Client: The target is bifunctional cytochrome P450/NADPH--P450 reductase ascE from Acremonium egyptiacum, specifically its flavodoxin-like domain.

Target sequence: MTILYGSDSGTCESMAQSLARAARGRGYGATVKTLDSAVEQVPKDQPVVIVSPSYNGQPPSNATDFVKWLEALDSKALKDVKYSVYGCGNKDYTSTFHRIPKLLDAEFERCGAKRIAETGLGDVTVGDIFSDFERWQDDQL

Starting minibinder: SEEEREREKRFRQRLKDLMEKLEELGEMLTNNGPKMSEEEYEELKDKFRRTAMTIELLIQLRQ

Predicted complex (target, then binder):
């Protein structure tokens, strides 16, 4: 699997690395990359897992080029891509809540990719967002 | 506004709860470390790190 993350503080990177360790422990290959490093390089031969927050409704600094690239793609450009998205958000800011994870999800689908797991919408205001992420990731392994 | 004040109160309460959890985990690591298996100790360290990261994320997602 390929795990693409956006993160300024390292939290979504830590989630991505934890997923990679869990996948490798189950015998899967796993690669962790920033979203920006995957511009024009989204794999079609393995699952793509995306982990990202929204910062004031905007992408993290290492996902900005990816979002621009993705929004300009043709509607067939990601045909055969299999993907899932986990977002990190704060429910107390309803107007921006998960704007970027939802944008990534909608744009992958528009480009012909197939969602293979329900989109995760983590909420930092309740519970333990890392435990929520682990439950979400375990459903895919 | 009233909405902003309510949001600030929820943030302060959530931050307080997370800081108390972080302190509790730190005390367990300090006081009970010699009495734990290596696995139990690593699990607590991981919970401590994750709690600290959740606090950082809570602060950063205030927008």
């Amino acid at each position: 699997m390929t795990i693409l993350y956006g993160s300024d503080s390292g939290t979504c990177e830590s989630m991505a690395q934890s997923l990679a360790r869990a996948a490798r422990g189950r015998g899967y290959g796993a690669t962790v990359k920033t979203l920006d490093s995957a511009v024009e390089q989204v794999p079609k031969d393995q699952p793509v897992v995306i982990v990202s927050p929204s910062y004031n409704g905007q992408p993290p600094s290492n996902a900005t080029d990816f979002v621009k690239w993705l929004e300009a793609l043709d509607s067939k450009a990601l045909k055969d891509v299999k993907y899932s998205v986990y977002g990190c958000g704060n429910k107390d800011y309803t107007s921006t809540f998960h704007r970027i994870p939802k944008l990534l999800d909608a744009e992958f689908e528009r480009c012909g990719a197939k969602r293979i797991a329900e989109t995760g919408l983590g909420d930092v205001t309740v519970g333990d967002i890392f435990s929520d992420f682990e439950r979400w990731q375990d459903d895919q392994l | 506004s009233e909405e902003e004040r309510e949001r600030e109160k929820r943030f302060r309460q959530r931050l307080k709860d997370l800081m108390e959890k972080l302190e509790e985990l730190g005390e367990m690591l300090t006081n009970n470390g010699p009495k734990m298996s290596e696995e139990e100790y690593e699990e607590l360290k991981d919970k401590f790190r994750r709690t600290a990261m959740t606090i950082e994320l809570l602060i950063q997602l205030r927008q």

All structures and binding outcomes here are predictions, with no measurements behind them.

The first trial gives the binder leucine in place of Met53, tyrosine in place of Leu58 and histidine in place of Gln60. What happens?

Consultant: Computed binding goes up, making this the reference, the design that subsequent replacements build on. All three sit in the binder's second helix. Leu53 keeps methionine's contact with target Phe130 but trades Ser14 for Thr11, adding a backbone hydrogen bond there. Tyr58 lies against target Val124, like the leucine. His60 touches target Ser9 without glutamine's hydrogen bond, and binder Glu56 eases off that serine. No single replacement can take the credit.

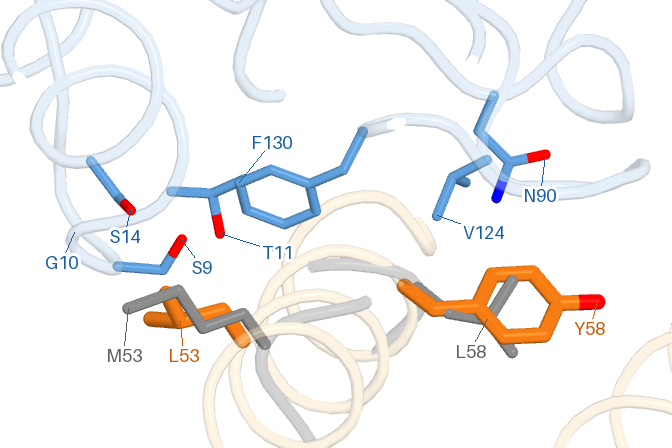
Leucine in place of Met53 and tyrosine in place of Leu58, with old side chains gray, new ones orange and target residues, including Thr11, Val124 and Phe130, blue. Throughout, dashed lines are the polar contacts of just the one model drawn; the text goes by what most predictions agree on, which may be fewer bonds.

Client: What about tyrosine in place of Arg7 and methionine in place of Thr54?

Consultant: The pair underperforms in silico and is dropped. In the first helix, Arg7 rests against target Asp92 and Tyr93, whereas tyrosine only grazes Asp92. Met54 turns threonine's faint contacts into packing against target Asp128, Ile129 and Phe130. Losing a positive charge beside Asp92 may outweigh that, or methionine may itself fit poorly.

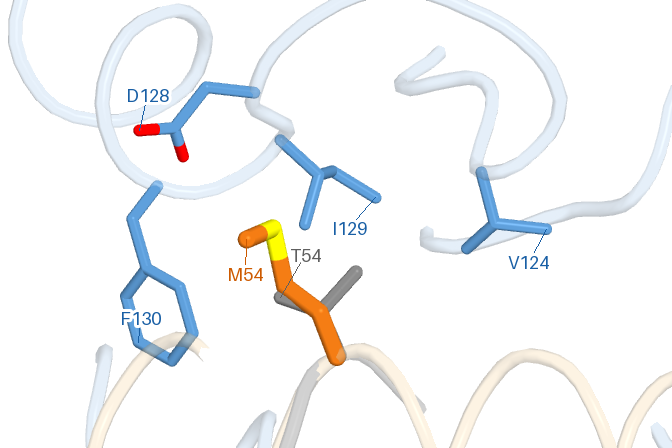
Methionine in place of Thr54, beside target Val124, Asp128, Ile129 and Phe130.

Client: And methionine in place of Leu61?

Consultant: That is predicted to stabilize the complex, and it joins the reference. Near the end of the second helix, Met61 keeps leucine's contacts with target Gly89 and Asn90, shifts off Val124 and reaches Pro53, Tyr55 and Cys88. A longer, unbranched side chain probably follows this surface more closely. Elsewhere, binder Arg50 gains a hydrogen bond to target Ser18, while binder Arg62 loosens from target Tyr93.

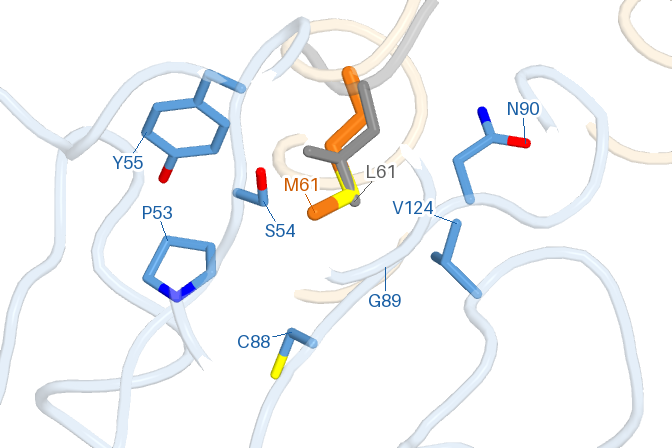
Methionine in place of Leu61, among target Pro53, Tyr55, Cys88, Gly89 and Asn90.

Client: How do arginine in place of Asp46 and proline in place of Gln63 fare?

Consultant: The predicted effect is positive, and both are carried forward. Asp46, in the second helix, has no lasting partner, but arginine forms a salt bridge with target Glu134. At the binder's tail, proline keeps glutamine's contact with target Asn56 and adds Tyr93. Either gain could offset binder Met61 losing its contact with target Pro53 and its backbone hydrogen bond to Asn90.

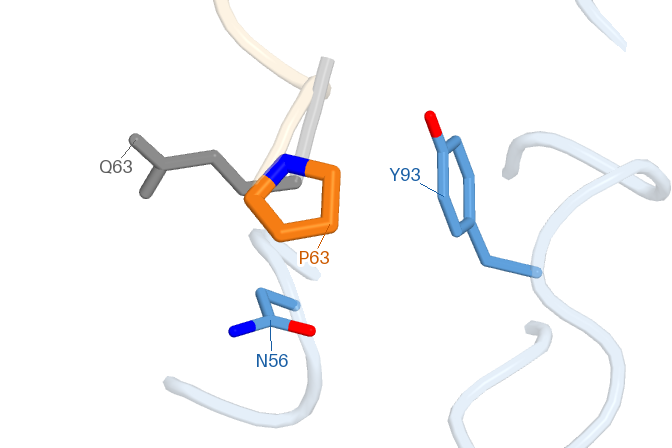
Proline in place of Gln63, with target Asn56 and Tyr93.

Client: What comes of glutamine in place of Arg12, arginine in place of Lys21 and glutamine in place of Glu56?

Consultant: Computed binding holds about level, so the reference stands. Position 12 has no stable target contact either way, and position 56 still only brushes target Ser9. In the first helix, arginine gives up Lys21's salt bridge to target Asp128, apparently at little cost.

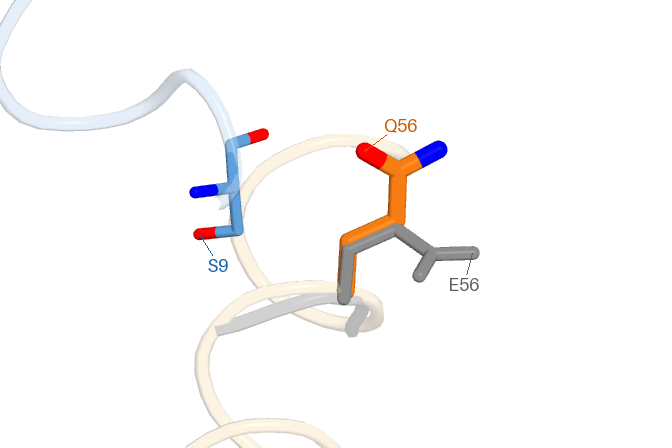
Glutamine in place of Glu56, near target Ser9.

Client: Suppose the binder has glutamate in place of Arg7, asparagine in place of Arg50 and threonine in place of Arg62?

Consultant: It is expected to be a much weaker binder and is set aside. Glu7 loses arginine's hydrogen bond to the target's Asp92 backbone and scarcely meets Asp92 or Tyr93. Asn50, in the second helix, retains target Phe130 but loses the bonds to Ser18 and Glu134. Position 62 stays marginal. Repulsion between binder Glu7 and target Asp92 is a plausible cause, though this trial cannot isolate it.

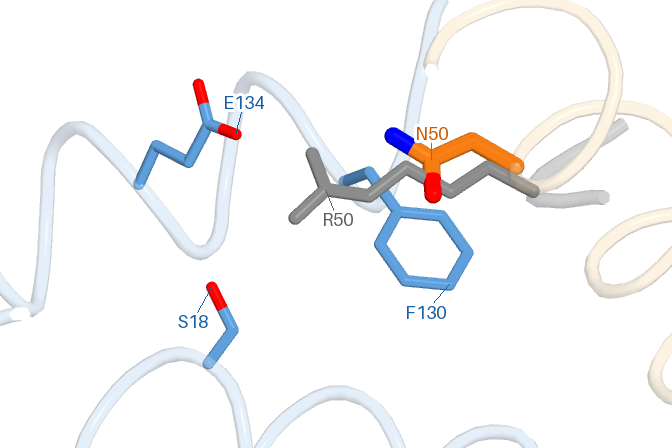
Asparagine in place of Arg50, with target Ser18, Phe130 and Glu134.

Client: What does glutamine in place of Arg50 do alone?

Consultant: The predicted effect is neutral, and the reference stays. Glutamine still lies against target Phe130, without arginine's hydrogen bond to Ser18 or salt bridge to Glu134. Those polar links therefore look dispensable.

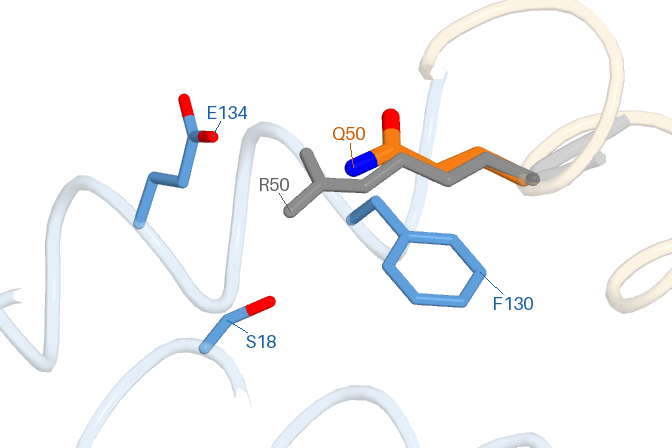
Glutamine in place of Arg50, with target Ser18, Phe130 and Glu134.

Client: And arginine in place of Lys21 together with glutamine in place of Arg50?

Consultant: This roughly matches the reference in silico and is not adopted. The salt bridges from these positions to target Asp128 and Glu134 disappear, while binder Arg14 gains a hydrogen bond to the target's Val126 backbone. Neither bridge seems essential.

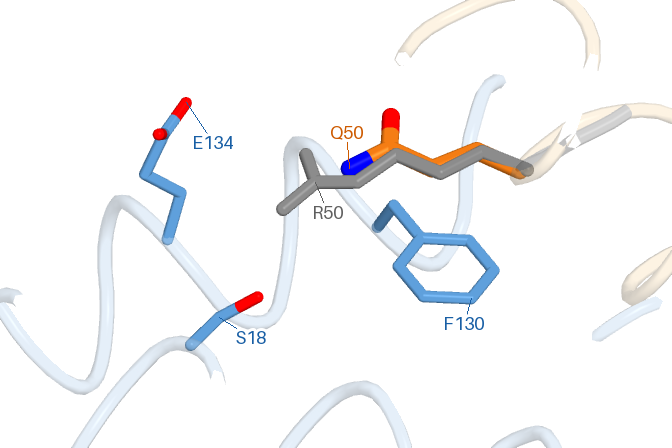
Glutamine in place of Arg50, near target Ser18, Phe130 and Glu134.

Client: How about alanine in place of Gly33?

Consultant: Computed binding hardly moves, so glycine stays. Alanine generally favors helices, but neither residue engages the target from this spot in the first helix.

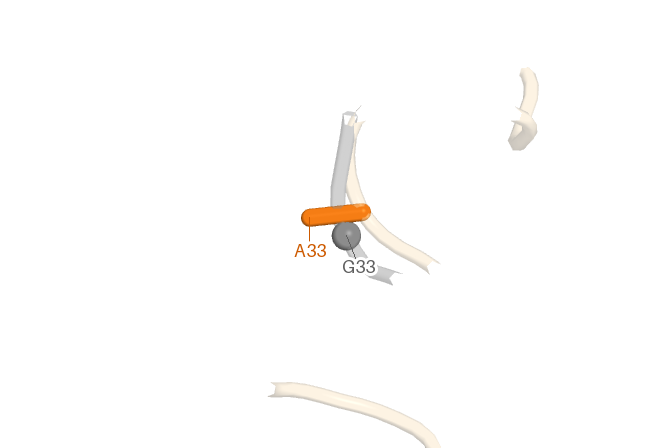
Alanine in place of Gly33, with no target residue near enough to draw.

Client: What follows from phenylalanine in place of Leu53?

Consultant: Computed binding goes down sharply, and leucine is retained. Phenylalanine preserves leucine's contacts with target Gly10 and Phe130 and the backbone hydrogen bond to Thr11, and adds packing against Thr11 and Ser14. The contacts do not explain the drop; perhaps the rigid ring is too bulky here.

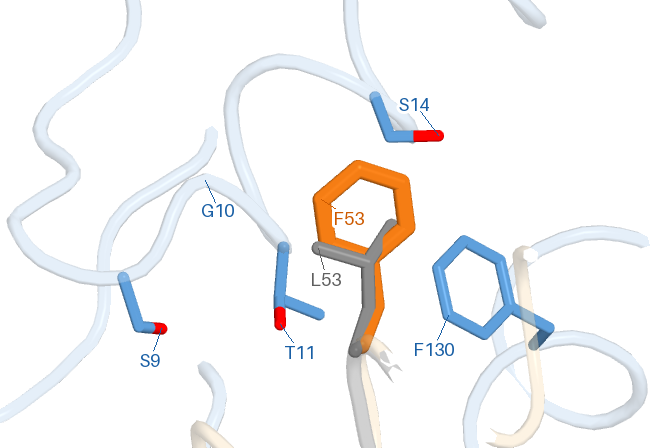
Phenylalanine in place of Leu53, among target Gly10, Thr11, Ser14 and Phe130.

Client: What of glutamine in place of Arg50, leucine in place of Tyr58 and proline in place of His60?

Consultant: Together they are predicted to destabilize the complex severely, and none is kept. In the reference, Tyr58 lies against target Val124 and Thr125, while His60 touches target Tyr55 and hydrogen-bonds to Asp8. The variant cannot be placed reliably on the target, so its contacts are unknown. Proline is the likeliest culprit because it disrupts helices and Gln50 alone is tolerated, but losing tyrosine may contribute.

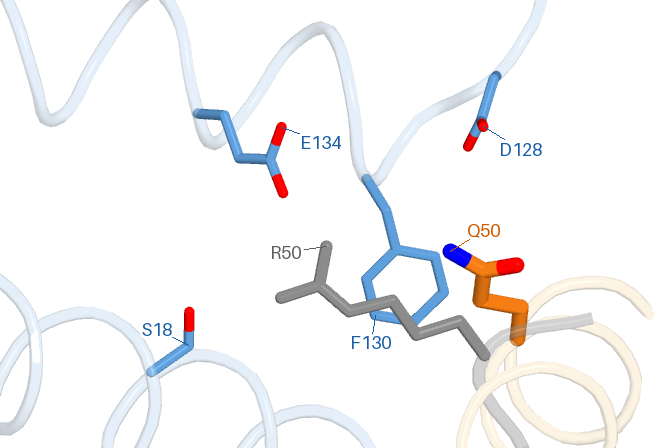
Glutamine in place of Arg50, with target Ser18, Asp128, Phe130 and Glu134.

Client: And glutamate in place of Leu53?

Consultant: The predicted effect is strongly negative, leaving the reference unchanged. Glutamate keeps the links to target Thr11 and Phe130, loses Gly10 and gains a hydrogen bond to Ser14. That bond probably cannot repay the cost of stripping water from a charge beside Phe130.

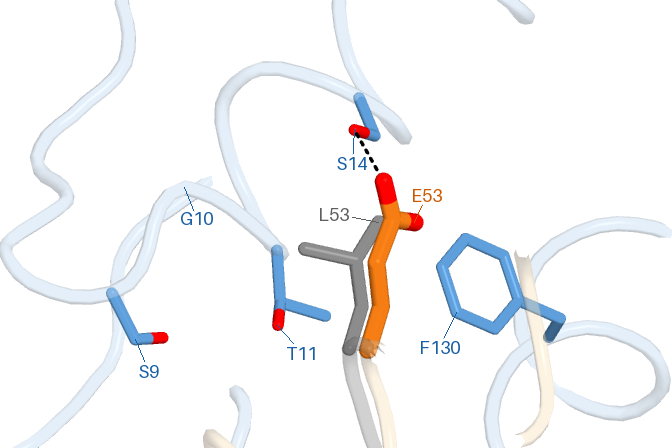
Glutamate in place of Leu53, among target Gly10, Thr11, Ser14 and Phe130.

Client: What happens with glutamine in place of both Arg50 and Glu56?

Consultant: The design is expected to bind about as well as the reference, which stands. Gln50 again keeps only target Phe130, and position 56 still skims target Ser9. Binder Arg49 picks up a hydrogen bond to target Ser14, with no evident net benefit.

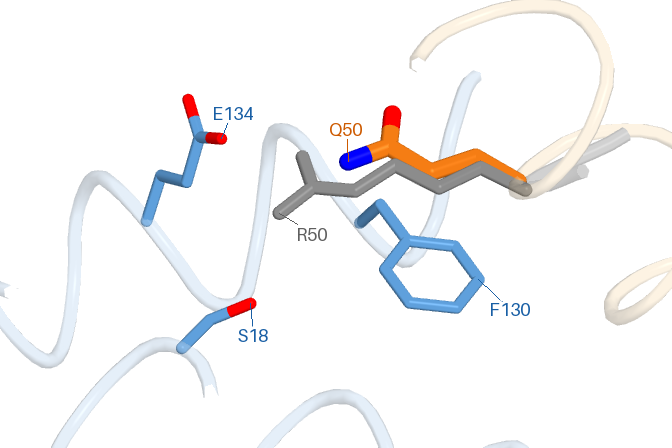
Glutamine in place of Arg50, beside target Ser18, Phe130 and Glu134.

Client: How does alanine in place of Lys45 combine with glutamine in place of Arg50?

Consultant: They make no appreciable difference in silico and are not kept. Position 45, in the second helix, has no persistent target partner before or after. Gln50 sheds arginine's polar links, while binder Arg14 and Arg49 gain hydrogen bonds to target Val126 and Ser14, respectively.

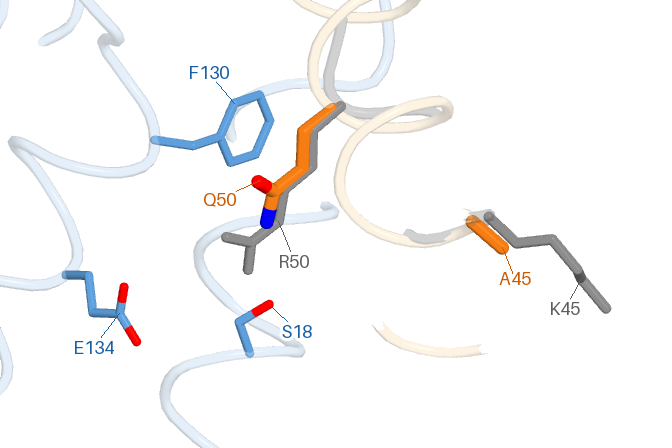
Glutamine in place of Arg50 and alanine in place of Lys45, with target Ser18, Phe130 and Glu134.

Client: And arginine in place of Glu27 with glutamine in place of Arg50?

Consultant: Predicted stability is about the same, so the reference holds. Neither residue at position 27, in the first helix, engages the target. Gln50 keeps target Phe130, but now both it and binder Arg46 lack a salt bridge to target Glu134, suggesting that pairing with this acid is optional.

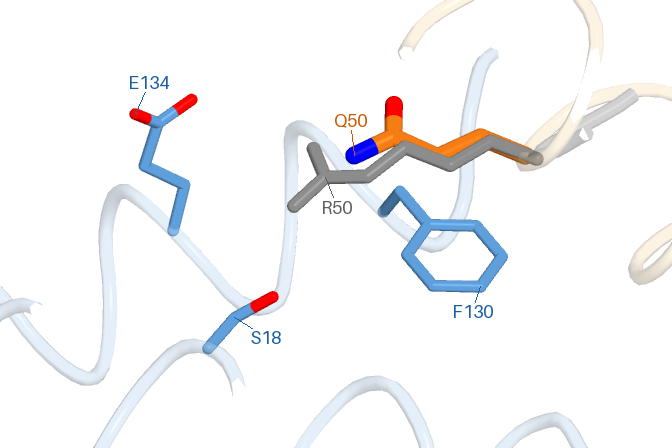
Glutamine in place of Arg50, alongside target Ser18, Phe130 and Glu134.

Client: What about arginine in place of Lys21 by itself?

Consultant: Computed binding is essentially unchanged, and lysine stays. Despite its equal charge, arginine does not maintain the salt bridge to target Asp128, so that bridge probably contributes little.

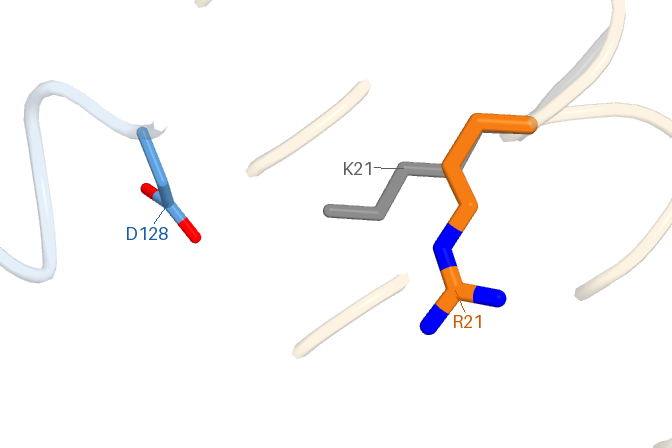
Arginine in place of Lys21, with target Asp128.

Client: And alanine in place of Lys45 alone?

Consultant: It performs on a par with the reference in silico and is not adopted. Neither side chain holds on to the target, so shortening the lysine presumably removes nothing the interface needs.

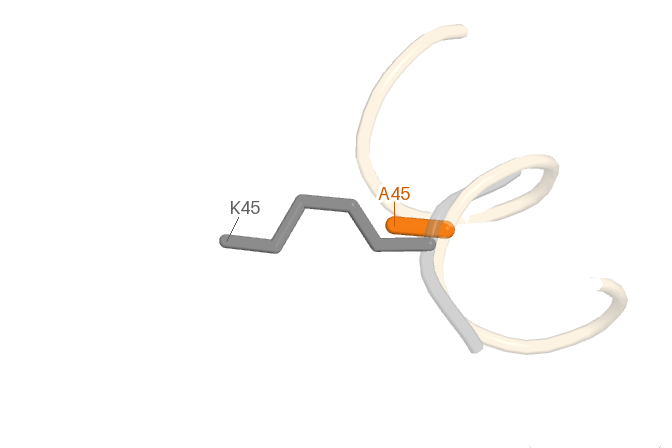
Alanine in place of Lys45, with no target residue close enough to show.

Client: Which design comes out best overall?

Consultant: The reference from the fourth trial, which is expected to be a far stronger binder than the starting design. Its new residues are Arg46, Leu53, Tyr58, His60, Met61 and Pro63, and its interface is modelled with confidence.

Final sequence: SEEEREREKRFRQRLKDLMEKLEELGEMLTNNGPKMSEEEYEELKRKFRRTALTIELYIHMRP

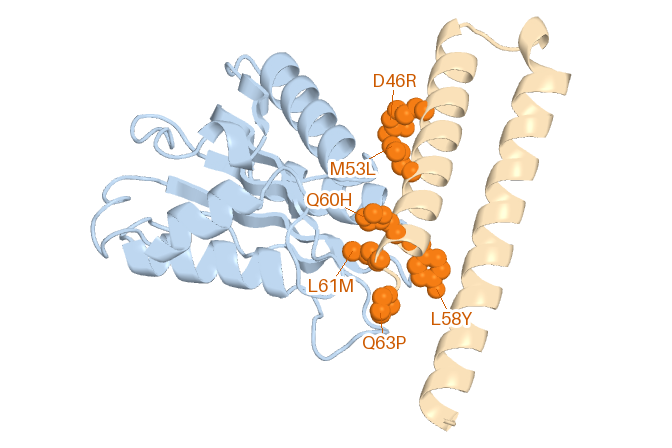
The whole final complex, with the target pale blue, the binder pale orange and side chains that differ from the start as orange spheres.

Client: What does this target want from a binder?

Consultant: The predictions favor a largely nonpolar face on the binder's second helix. Leu53 meets target Gly10 and Phe130, Leu57 meets target Thr11 and Val124, and flexible Met61 fits among target Tyr55, Cys88, Gly89, Asn90 and Val124. Met61 is the only gain shown in isolation. Aromatic Tyr58 by target Val124, hydrogen-bonding His60 by target Asp8, compact Pro63 by target Tyr93 and basic Arg46 by target Glu134 are favored only as members of groups.

On the first helix, the models favor keeping Arg7 and Arg10 beside target Asp92, and Arg14 bonded to the backbone of the target's loop from Val124 to Gly127, though none is varied alone. The salt bridges to target Asp128 and Glu134 appear optional, and binder positions 12, 27, 33, 45 and 56 tolerate the replacements tried.

The predictions disfavor a bulky ring or a negative charge at binder position 53 and, less certainly, proline at position 60 or the loss of Arg7. Extra contacts alone do not ensure stronger computed binding.